Nuclear transport factor 2 presented an awkward chemical problem: at this site, greasy leucine, methionine and proline side chains lay among charged groups and exposed backbone. An antibody Fv had to cover the nonpolar parts without stranding the polar ones away from water. Every structure here was computed, and every verdict on binding came from a prediction of the interface, not a measurement.

Target: MAEKPIWEQIGSGFVQHYYHQFDTDRVKLADLYTDASCLTWEGEGFQGKNAIMTKLNSLPFQTIQHSITAQDHHPTPDNCVMSMVMGQLKADQDQVMGFQQVFLLKNLDNKWVCTNDMFRLALHNFGA

Starting Fv: VH: QVQLQESGPGLVAPSQSLSITCTVSGFLLSKYNVNWVRQPPGKGLEWLGMIWNQGNTNYNSALKSRLSISKDNSKSQVFLKMNSLHTDDTARYYCARETLLAIKYWGQGTTVTVSS VL: DIVLTQSPASLSASVGETVTITCRASGNLNLRLAWYQQKQGKSPQLLVYYATRLKDGVPSRFSGSGSGTQYSLKINSLQPDDFGSYYCQHNSGLYTFGGGTKLEIK

Here is the predicted structure of the unmutated complex.
Amino acid sequence: MAEKPIWEQIGSGFVQHYYHQFDTDRVKLADLYTDASCLTWEGEGFQGKNAIMTKLNSLPFQTIQHSITAQDHHPTPDNCVMSMVMGQLKADQDQVMGFQQVFLLKNLDNKWVCTNDMFRLALHNFGA
Amino acid sequence: QVQLQESGPGLVAPSQSLSITCTVSGFLLSKYNVNWVRQPPGKGLEWLGMIWNQGNTNYNSALKSRLSISKDNSKSQVFLKMNSLHTDDTARYYCARETLLAIKYWGQGTTVTVSS
Amino acid sequence: DIVLTQSPASLSASVGETVTITCRASGNLNLRLAWYQQKQGKSPQLLVYYATRLKDGVPSRFSGSGSGTQYSLKINSLQPDDFGSYYCQHNSGLYTFGGGTKLEIK
């Protein structure tokens, strides 16, 4: 039995599954979204499972690997879980990029699904 | 090794159609998007359109009525067709592949001259 | 419908000088801006992506900066190999190129 709060267990389990699925078979991510889900990808919005999956399947790479640097999980007043992820990704043989992603997780029919998803590549420029 | 190579007609008469083939190697067209870009002599780069890994297309709105992009994944070929040519369509035509971050891989381009 | 305006359209400079090329956008690019170098008779080559990140192998004397609607490419200590044309580019489902900047040796 883990000593972590339940929202940390739910969030970390979802995050582990999400990126494993993303990196091995993106098409199956459809099961983690609903017709009411929203994605913002680099500032561009996608509404509903079909639009979200069309965007994710259009991303131009053959291989990708996500590496999680840190994650934080928080319960919401309405029994959802908010998860924030910071990490790095490598698509094909391209340069490694940092990323940030936020998920809002809701239990629907005893399954945790993502209702809100925000993704950005992480860039910092101290010299600008 | 990622490579793209354009093959086109060289010289085409006005009012006719242009067909250019982009042959790719080192990647699968079912996984990547391919863009078409042209450059008239002495002028800048103009994006023409793209075909997505799943086969859907986007076009430059100013040229959309004259453009058609298609592909054959099994032959590793992307096709550009442009109808109703003008002398202003004289340009070097490139196909290019994007990565997650930017267009990175370019063909050498093929020059098309529209003249009588 | 994003429009990219590059300035200057042309620029003369000597080897060893530092130059700055700017790209102004008609709307927020959210750092999704790339810079390309094109030498005479050659295909464009990616220099900078995501506004500030150098492509591997590009010399550190190149640097990109900016956010929102204002972006710049700076070239320190110009080398003979740096002369040519430079283009900024944005992707929002439709690709847009700036009009270009021709960098000539003085």
């Amino acid at each position: 039995m883990a000593e972590k709060p339940i929202w940390e267990q739910i969030g970390s389990g979802f995050v582990q599954h999400y990126y494993h699925q993303f990196d091995t078979d993106r098409v199956k991510l459809a099961d983690l979204y609903t017709d009411a889900s929203c994605l913002t990808w680099e500032g561009e919005g996608f509404q509903g499972k079909n639009a979200i999956m069309t965007k994710l399947n259009s991303l131009p790479f053959q291989t990708i690997q996500h590496s999680i640097t840190a994650q934080d999980h928080h319960p919401t007043p309405d029994n959802c879980v908010m998860s924030m992820v910071m990490g790095q990704l490598k698509a094909d043989q391209d340069q490694v990029m940092g990323f940030q992603q936020v998920f809002l997780l809701k239990n629907l029919d005893n399954k945790w699904v993502c209702t809100n998803d925000m993704f950005r590549l992480a860039l910092h420029n101290f010299g600008a | 090794q990622v490579q793209l190579q354009e093959s086109g007609p060289g010289l085409v008469a006005p009012s006719q159609s242009l067909s250019i083939t982009c042959t790719v190697s080192g990647f699968l067209l079912s996984k990547y998007n391919v863009n078409w870009v042209r450059q008239p002599p002495g002028k800048g780069l103009e994006w023409l359109g793209m075909i997505w890994n799943q086969g859907n297309t986007n076009y430059n709105s100013a040229l959309k009525s004259r453009l058609s992009i298609s592909k054959d994944n099994s032959k590793s070929q992307v096709f550009l067709k442009m109808n109703s040519l003008h002398t202003d369509d004289t340009a070097r035509y490139y196909c290019a592949r994007e990565t997650l971050l930017a267009i990175k891989y370019w063909g050498q381009g093929t020059t098309v001259t529209v003249s009588s | 419908d994003i429009v990219l305006t590059q300035s200057p359209a042309s620029l003369s400079a000597s080897v060893g000088e530092t130059v700055t090329i700017t790209c102004r956008a008609s709307g927020n690019l959210n750092l999704r801006l790339a810079w390309y170098q094109q030498k005479q008779g050659k295909s464009p080559q990616l220099l900078v992506y995501y506004a500030t990140r150098l492509k591997d192998g590009v010399p550190s004397r190149f640097s990109g900066s900016g956010s929102g609607t204002q972006y710049s490419l700076k070239i320190n200590s110009l080398q003979p190999d740096d002369f040519g044309s430079y283009y900024c580019q944005h992707n929002s489902g439709l690709y847009t190129f700036g009009g270009g900047t021709k960098l000539e040796i003085k």

Numbering is sequential along each chain. Each variant was compared with the parent sequence, meaning the best design up to that point.

Variant 1 combined heavy-chain L101F with light-chain N30D and R53M, which neither helped nor hurt predicted binding. In CDR-H3, the phenylalanine kept leucine's contact with target M97 and also reached L121. The aspartate formed a salt bridge with target R120, while the methionine lay against target M97 as arginine had. The added contacts brought no net benefit, and the parent stayed.

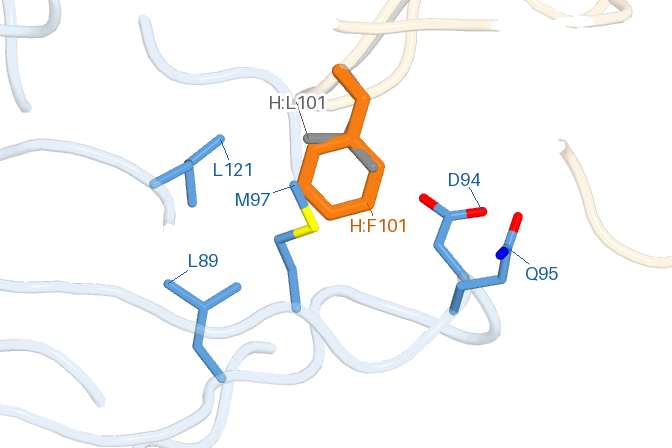
Heavy-chain L101F near target M97 and L121, with the old side chain gray, the new one orange and target residues blue. In every panel, a dashed line is a polar contact in that particular model; the discussion ignores those that don't recur across predictions.

Variant 2, heavy-chain L101G with light-chain Y50H and R53K, greatly weakened the predicted interaction, leaving no reliable pose. The leucine and arginine had both rested on target M97, and the tyrosine had contacted target E42, L121 and L123. Lost nonpolar coverage was a plausible cause.

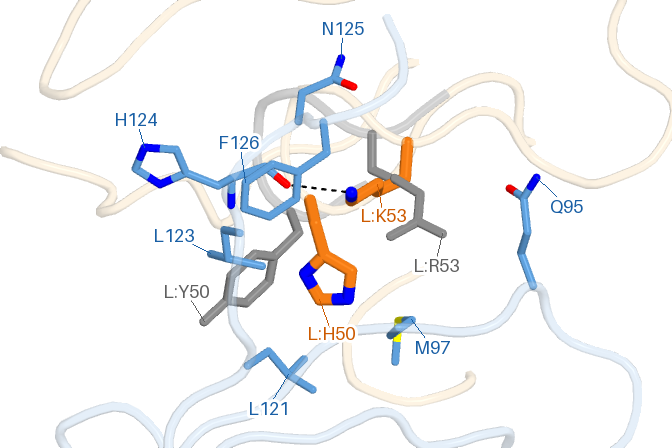
Light-chain Y50H and R53K near target M97, L121 and L123.

Variant 3 made one change, light-chain D56V, and predicted binding declined steeply. This CDR-L2 aspartate had hydrogen-bonded to target Q95 through both backbone and side chain. Valine may have suited that polar spot poorly, though no dependable structure emerged to check.

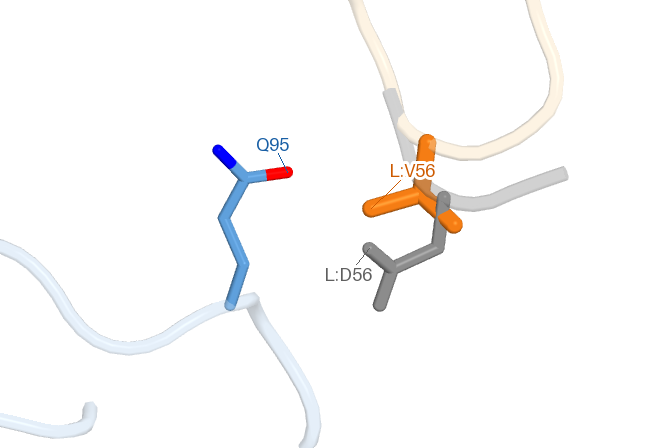
Light-chain D56V beside target Q95.

Following heavy-chain K31M and L101R plus light-chain K55Y in variant 4, predicted binding was sharply reduced, and the Fv could not be placed reliably. Both lysines had only grazed the target, so my suspicion fell on the charged arginine replacing a leucine against target M97.

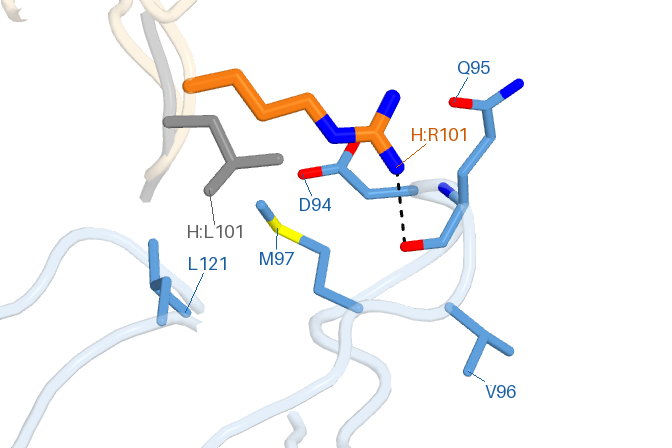
Heavy-chain L101R near target D94, M97 and L121.

Variant 5 tested heavy-chain Y32W and L101W with light-chain Y50F, which badly hurt predicted binding. The heavy-chain tyrosine had hydrogen-bonded to target Q62 and D92, and the light-chain one to target E42. Both hydroxyls vanished as two bulky indoles arrived, and without a credible pose, lost bonds and crowding were both possible.

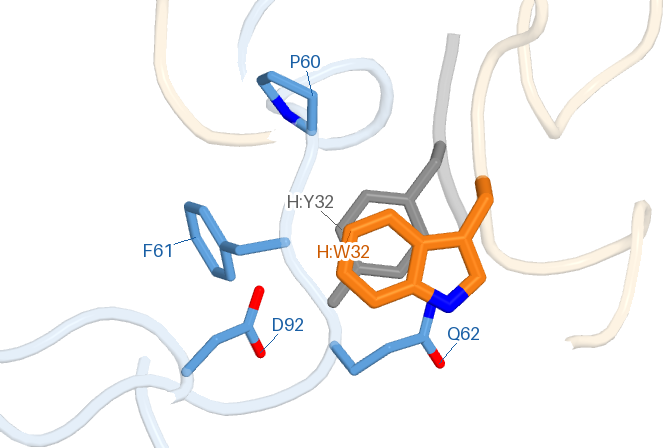
Heavy-chain Y32W near target P60, F61, Q62 and D92.

Variant 6, heavy-chain N33H and L101F with light-chain R32K, strengthened the predicted interaction and became the parent sequence. The CDR-H1 histidine kept asparagine's hydrogen bond to the target S58 backbone and added packing against S58 and P60. The phenylalanine again spanned target M97 and L121. In CDR-L1, lysine hydrogen-bonded to the backbone of target E42, a residue arginine had only brushed. Any of the three could have contributed.

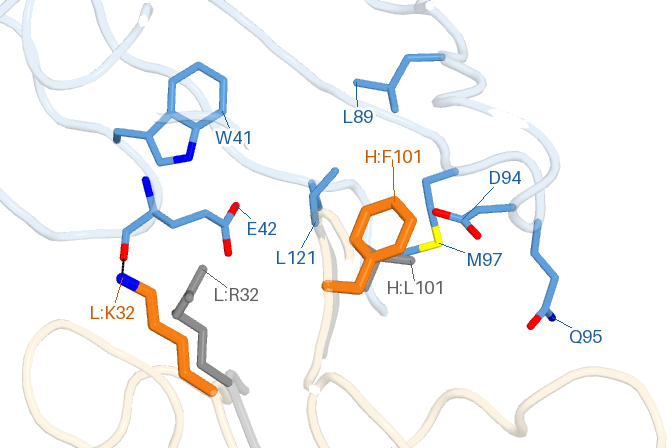
Heavy-chain L101F and light-chain R32K near target E42, M97 and L121.

Variant 7 introduced heavy-chain H33I and W52L with light-chain L31S, and the computed outcome was a decline. Isoleucine still touched target P60 but lost the bond to S58, and leucine scarcely reached that serine, which tryptophan had covered. The light-chain mutation gave up a marginal contact with target L123. A looser hold on the target's helix seemed the likely cost.

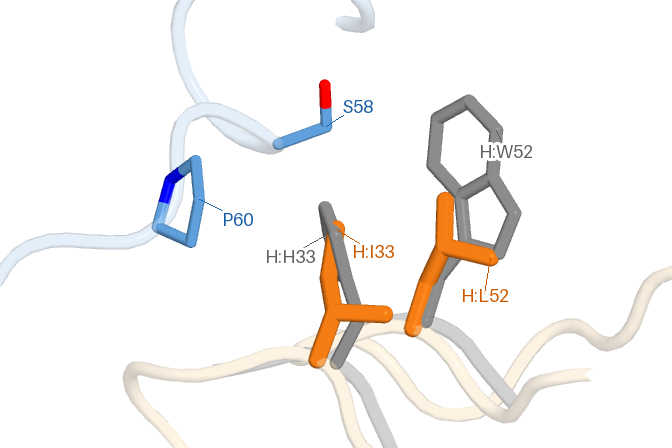
Heavy-chain H33I and W52L beside target S58 and P60.

With heavy-chain H33I alone in variant 8, predicted binding was greatly reduced and no trustworthy pose remained. Asparagine and histidine could both donate a hydrogen bond to the target S58 backbone, whereas isoleucine's side chain could not, suggesting that a donor mattered. The contacts did not explain why this fared worse than variant 7.

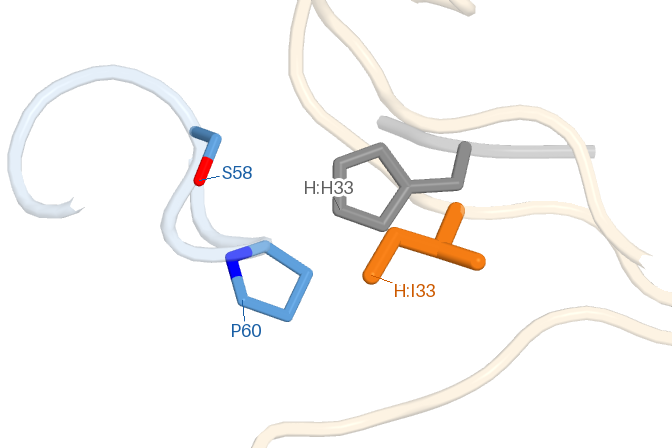
Heavy-chain H33I beside target S58 and P60.

Variant 9 carried heavy-chain N53T with light-chain R53W and L54F, which hurt predicted binding severely. The CDR-H2 asparagine had bonded to the target backbone at N57 and S58, while the light-chain pair had engaged target Q95, V96 and M97. Threonine's shorter reach or the aromatic bulk might have been responsible, but the pose was too uncertain to tell.

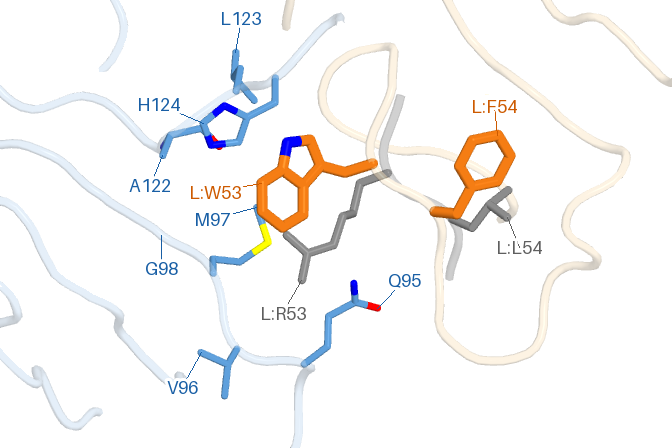
Light-chain R53W and L54F near target Q95, V96 and M97.

The thing to know about variant 10, light-chain N30D, was that it strengthened the predicted interaction. Asparagine had hardly touched target R120, and the similarly sized but negative aspartate made a salt bridge with it, the probable source of the gain. This became the parent sequence. The same bridge had appeared in variant 1 without net benefit, so the surrounding mutations apparently mattered.

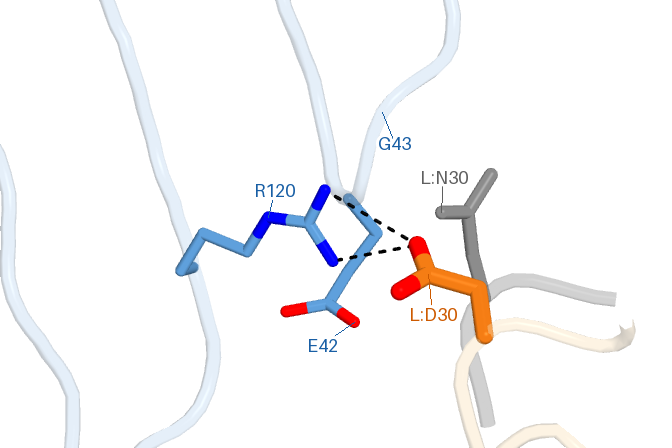
Light-chain N30D near target E42, G43 and R120.

Variant 11 brought in heavy-chain T99K and F101W with light-chain Y50Q, and predicted binding fell heavily, with no settled pose. The threonine had rested on target D94, and both aromatics on target L121. Tryptophan may have been too large here, although neither this variant nor variant 5 isolated it.

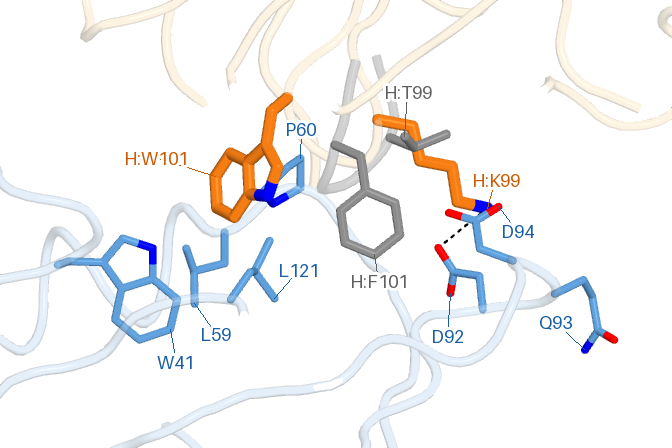
Heavy-chain F101W and T99K near target L59, D94 and L121.

After heavy-chain E98F and light-chain Y50F and D56T in variant 12, predicted binding was reduced. The heavy-chain position remained barely in reach of target P60. The light-chain phenylalanine added target M97 and L123 to its L121 contact, while threonine kept the hydrogen bonds to target Q95 but lost the packing. These contacts offered no clear explanation.

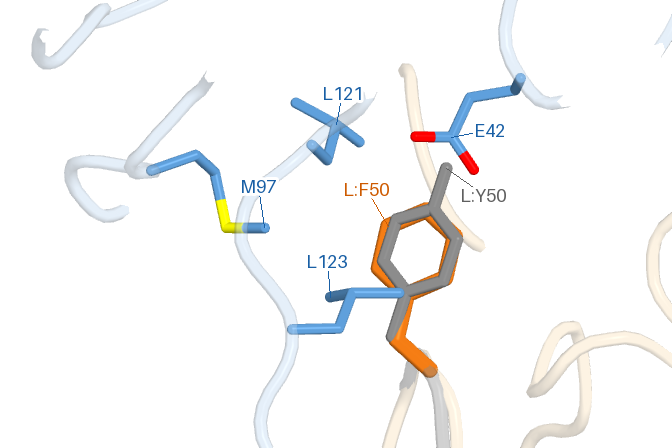
Light-chain Y50F near target E42, M97, L121 and L123.

Variant 13 combined light-chain T52I, R53I and K55A, which helped predicted binding and gave a new parent sequence. In this CDR-L2 stretch, position 52 shifted from target A128 to N125, position 53 moved from target M97 to L123, and position 55 stayed peripheral. Nonpolar packing in place of positive charge plausibly suited this surface. The gain came even though heavy-chain K104 lost its salt bridge to target D94 and light-chain D56 lost its hydrogen bonds to target Q95, so those bonds alone probably did not explain variant 3.

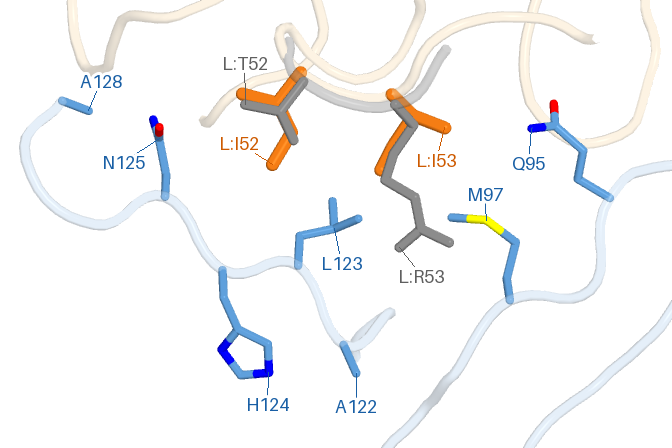
Light-chain R53I and T52I near target M97, L123, N125 and A128.

Variant 14, heavy-chain Q54N and F101L with light-chain I52T, greatly weakened the modelled interaction. The shorter asparagine let go of target N57 and S58, and leucine retained target M97 but lost D94 and L121. Threonine still met target N125, which pointed toward lost reach on the heavy chain.

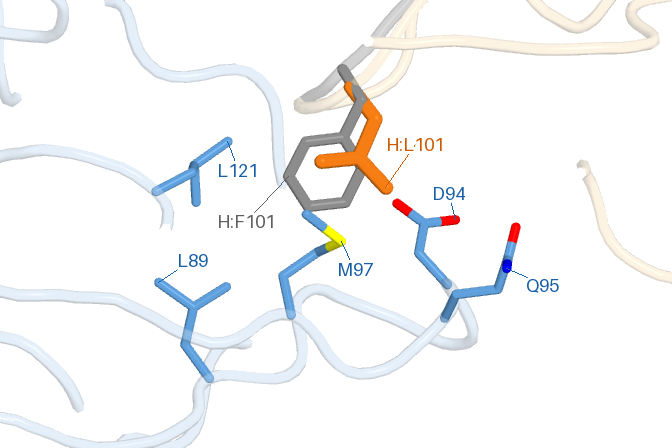
Heavy-chain F101L near target D94, M97 and L121.

Variant 15 introduced heavy-chain L28S and N56Y with light-chain I52V, and the predicted outcome was essentially no change. Valine preserved the contact with target N125. The heavy-chain mutations swapped a glancing touch on target Q62 for one on T54, probably too peripheral to matter.

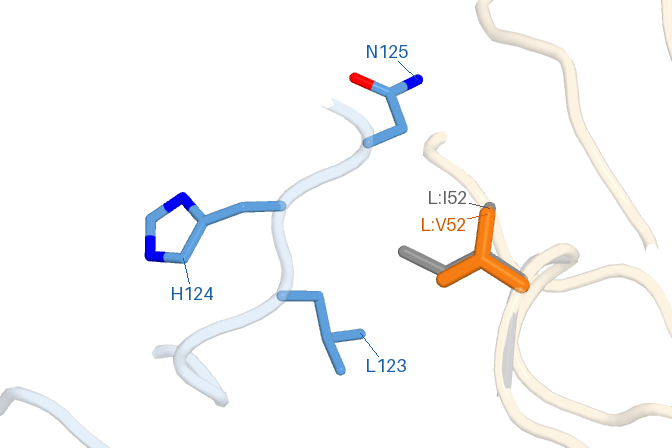
Light-chain I52V near target L123, H124 and N125.

Following heavy-chain N56A in variant 16, predicted binding was about the same, and the parent was kept. Neither side chain made a lasting target contact, consistent with a position outside the interface.

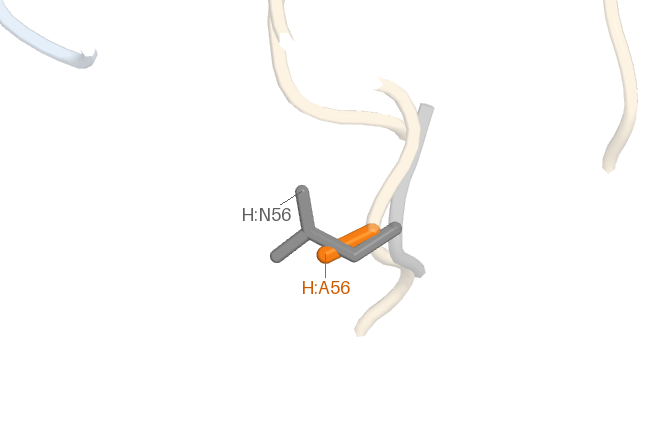
Heavy-chain N56A, with no target residue close enough to draw.

The best design was variant 13, predicted to bind far better than the start. It carried heavy-chain N33H and L101F and light-chain N30D, R32K, T52I, R53I and K55A.

Final Fv: VH: QVQLQESGPGLVAPSQSLSITCTVSGFLLSKYHVNWVRQPPGKGLEWLGMIWNQGNTNYNSALKSRLSISKDNSKSQVFLKMNSLHTDDTARYYCARETLFAIKYWGQGTTVTVSS VL: DIVLTQSPASLSASVGETVTITCRASGNLDLKLAWYQQKQGKSPQLLVYYAIILADGVPSRFSGSGSGTQYSLKINSLQPDDFGSYYCQHNSGLYTFGGGTKLEIK

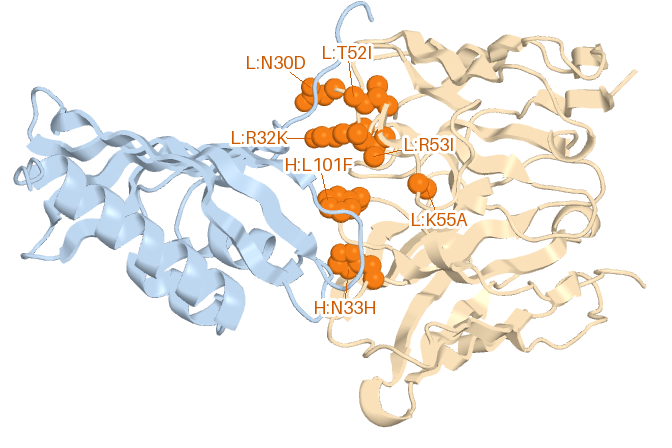
The final complex, with the target pale blue, the binder pale orange and side chains that differ from the start as orange spheres.

On the heavy chain, the predictions favored a hydrogen-bond donor at 33 for the target S58 backbone, and phenylalanine at 101 across target M97 and L121. Heavy-chain Y32, W52, N53 and Q54 supplied rings and amides for the target's helix and adjoining loop. On the light chain, they favored aspartate at 30 opposite target R120, lysine at 32 by target E42, tyrosine at 50, aliphatic residues at 52 and 53, and the original aspartate at 56. Only heavy-chain 33 and light-chain 30 and 56 had single-mutation support among these preferences.

The clearest things to avoid were branched nonpolar residues at heavy-chain 33 and light-chain 56. Predicted binding also fell whenever light-chain Y50 was replaced or heavy-chain 101 became glycine, arginine or tryptophan, though always alongside other mutations.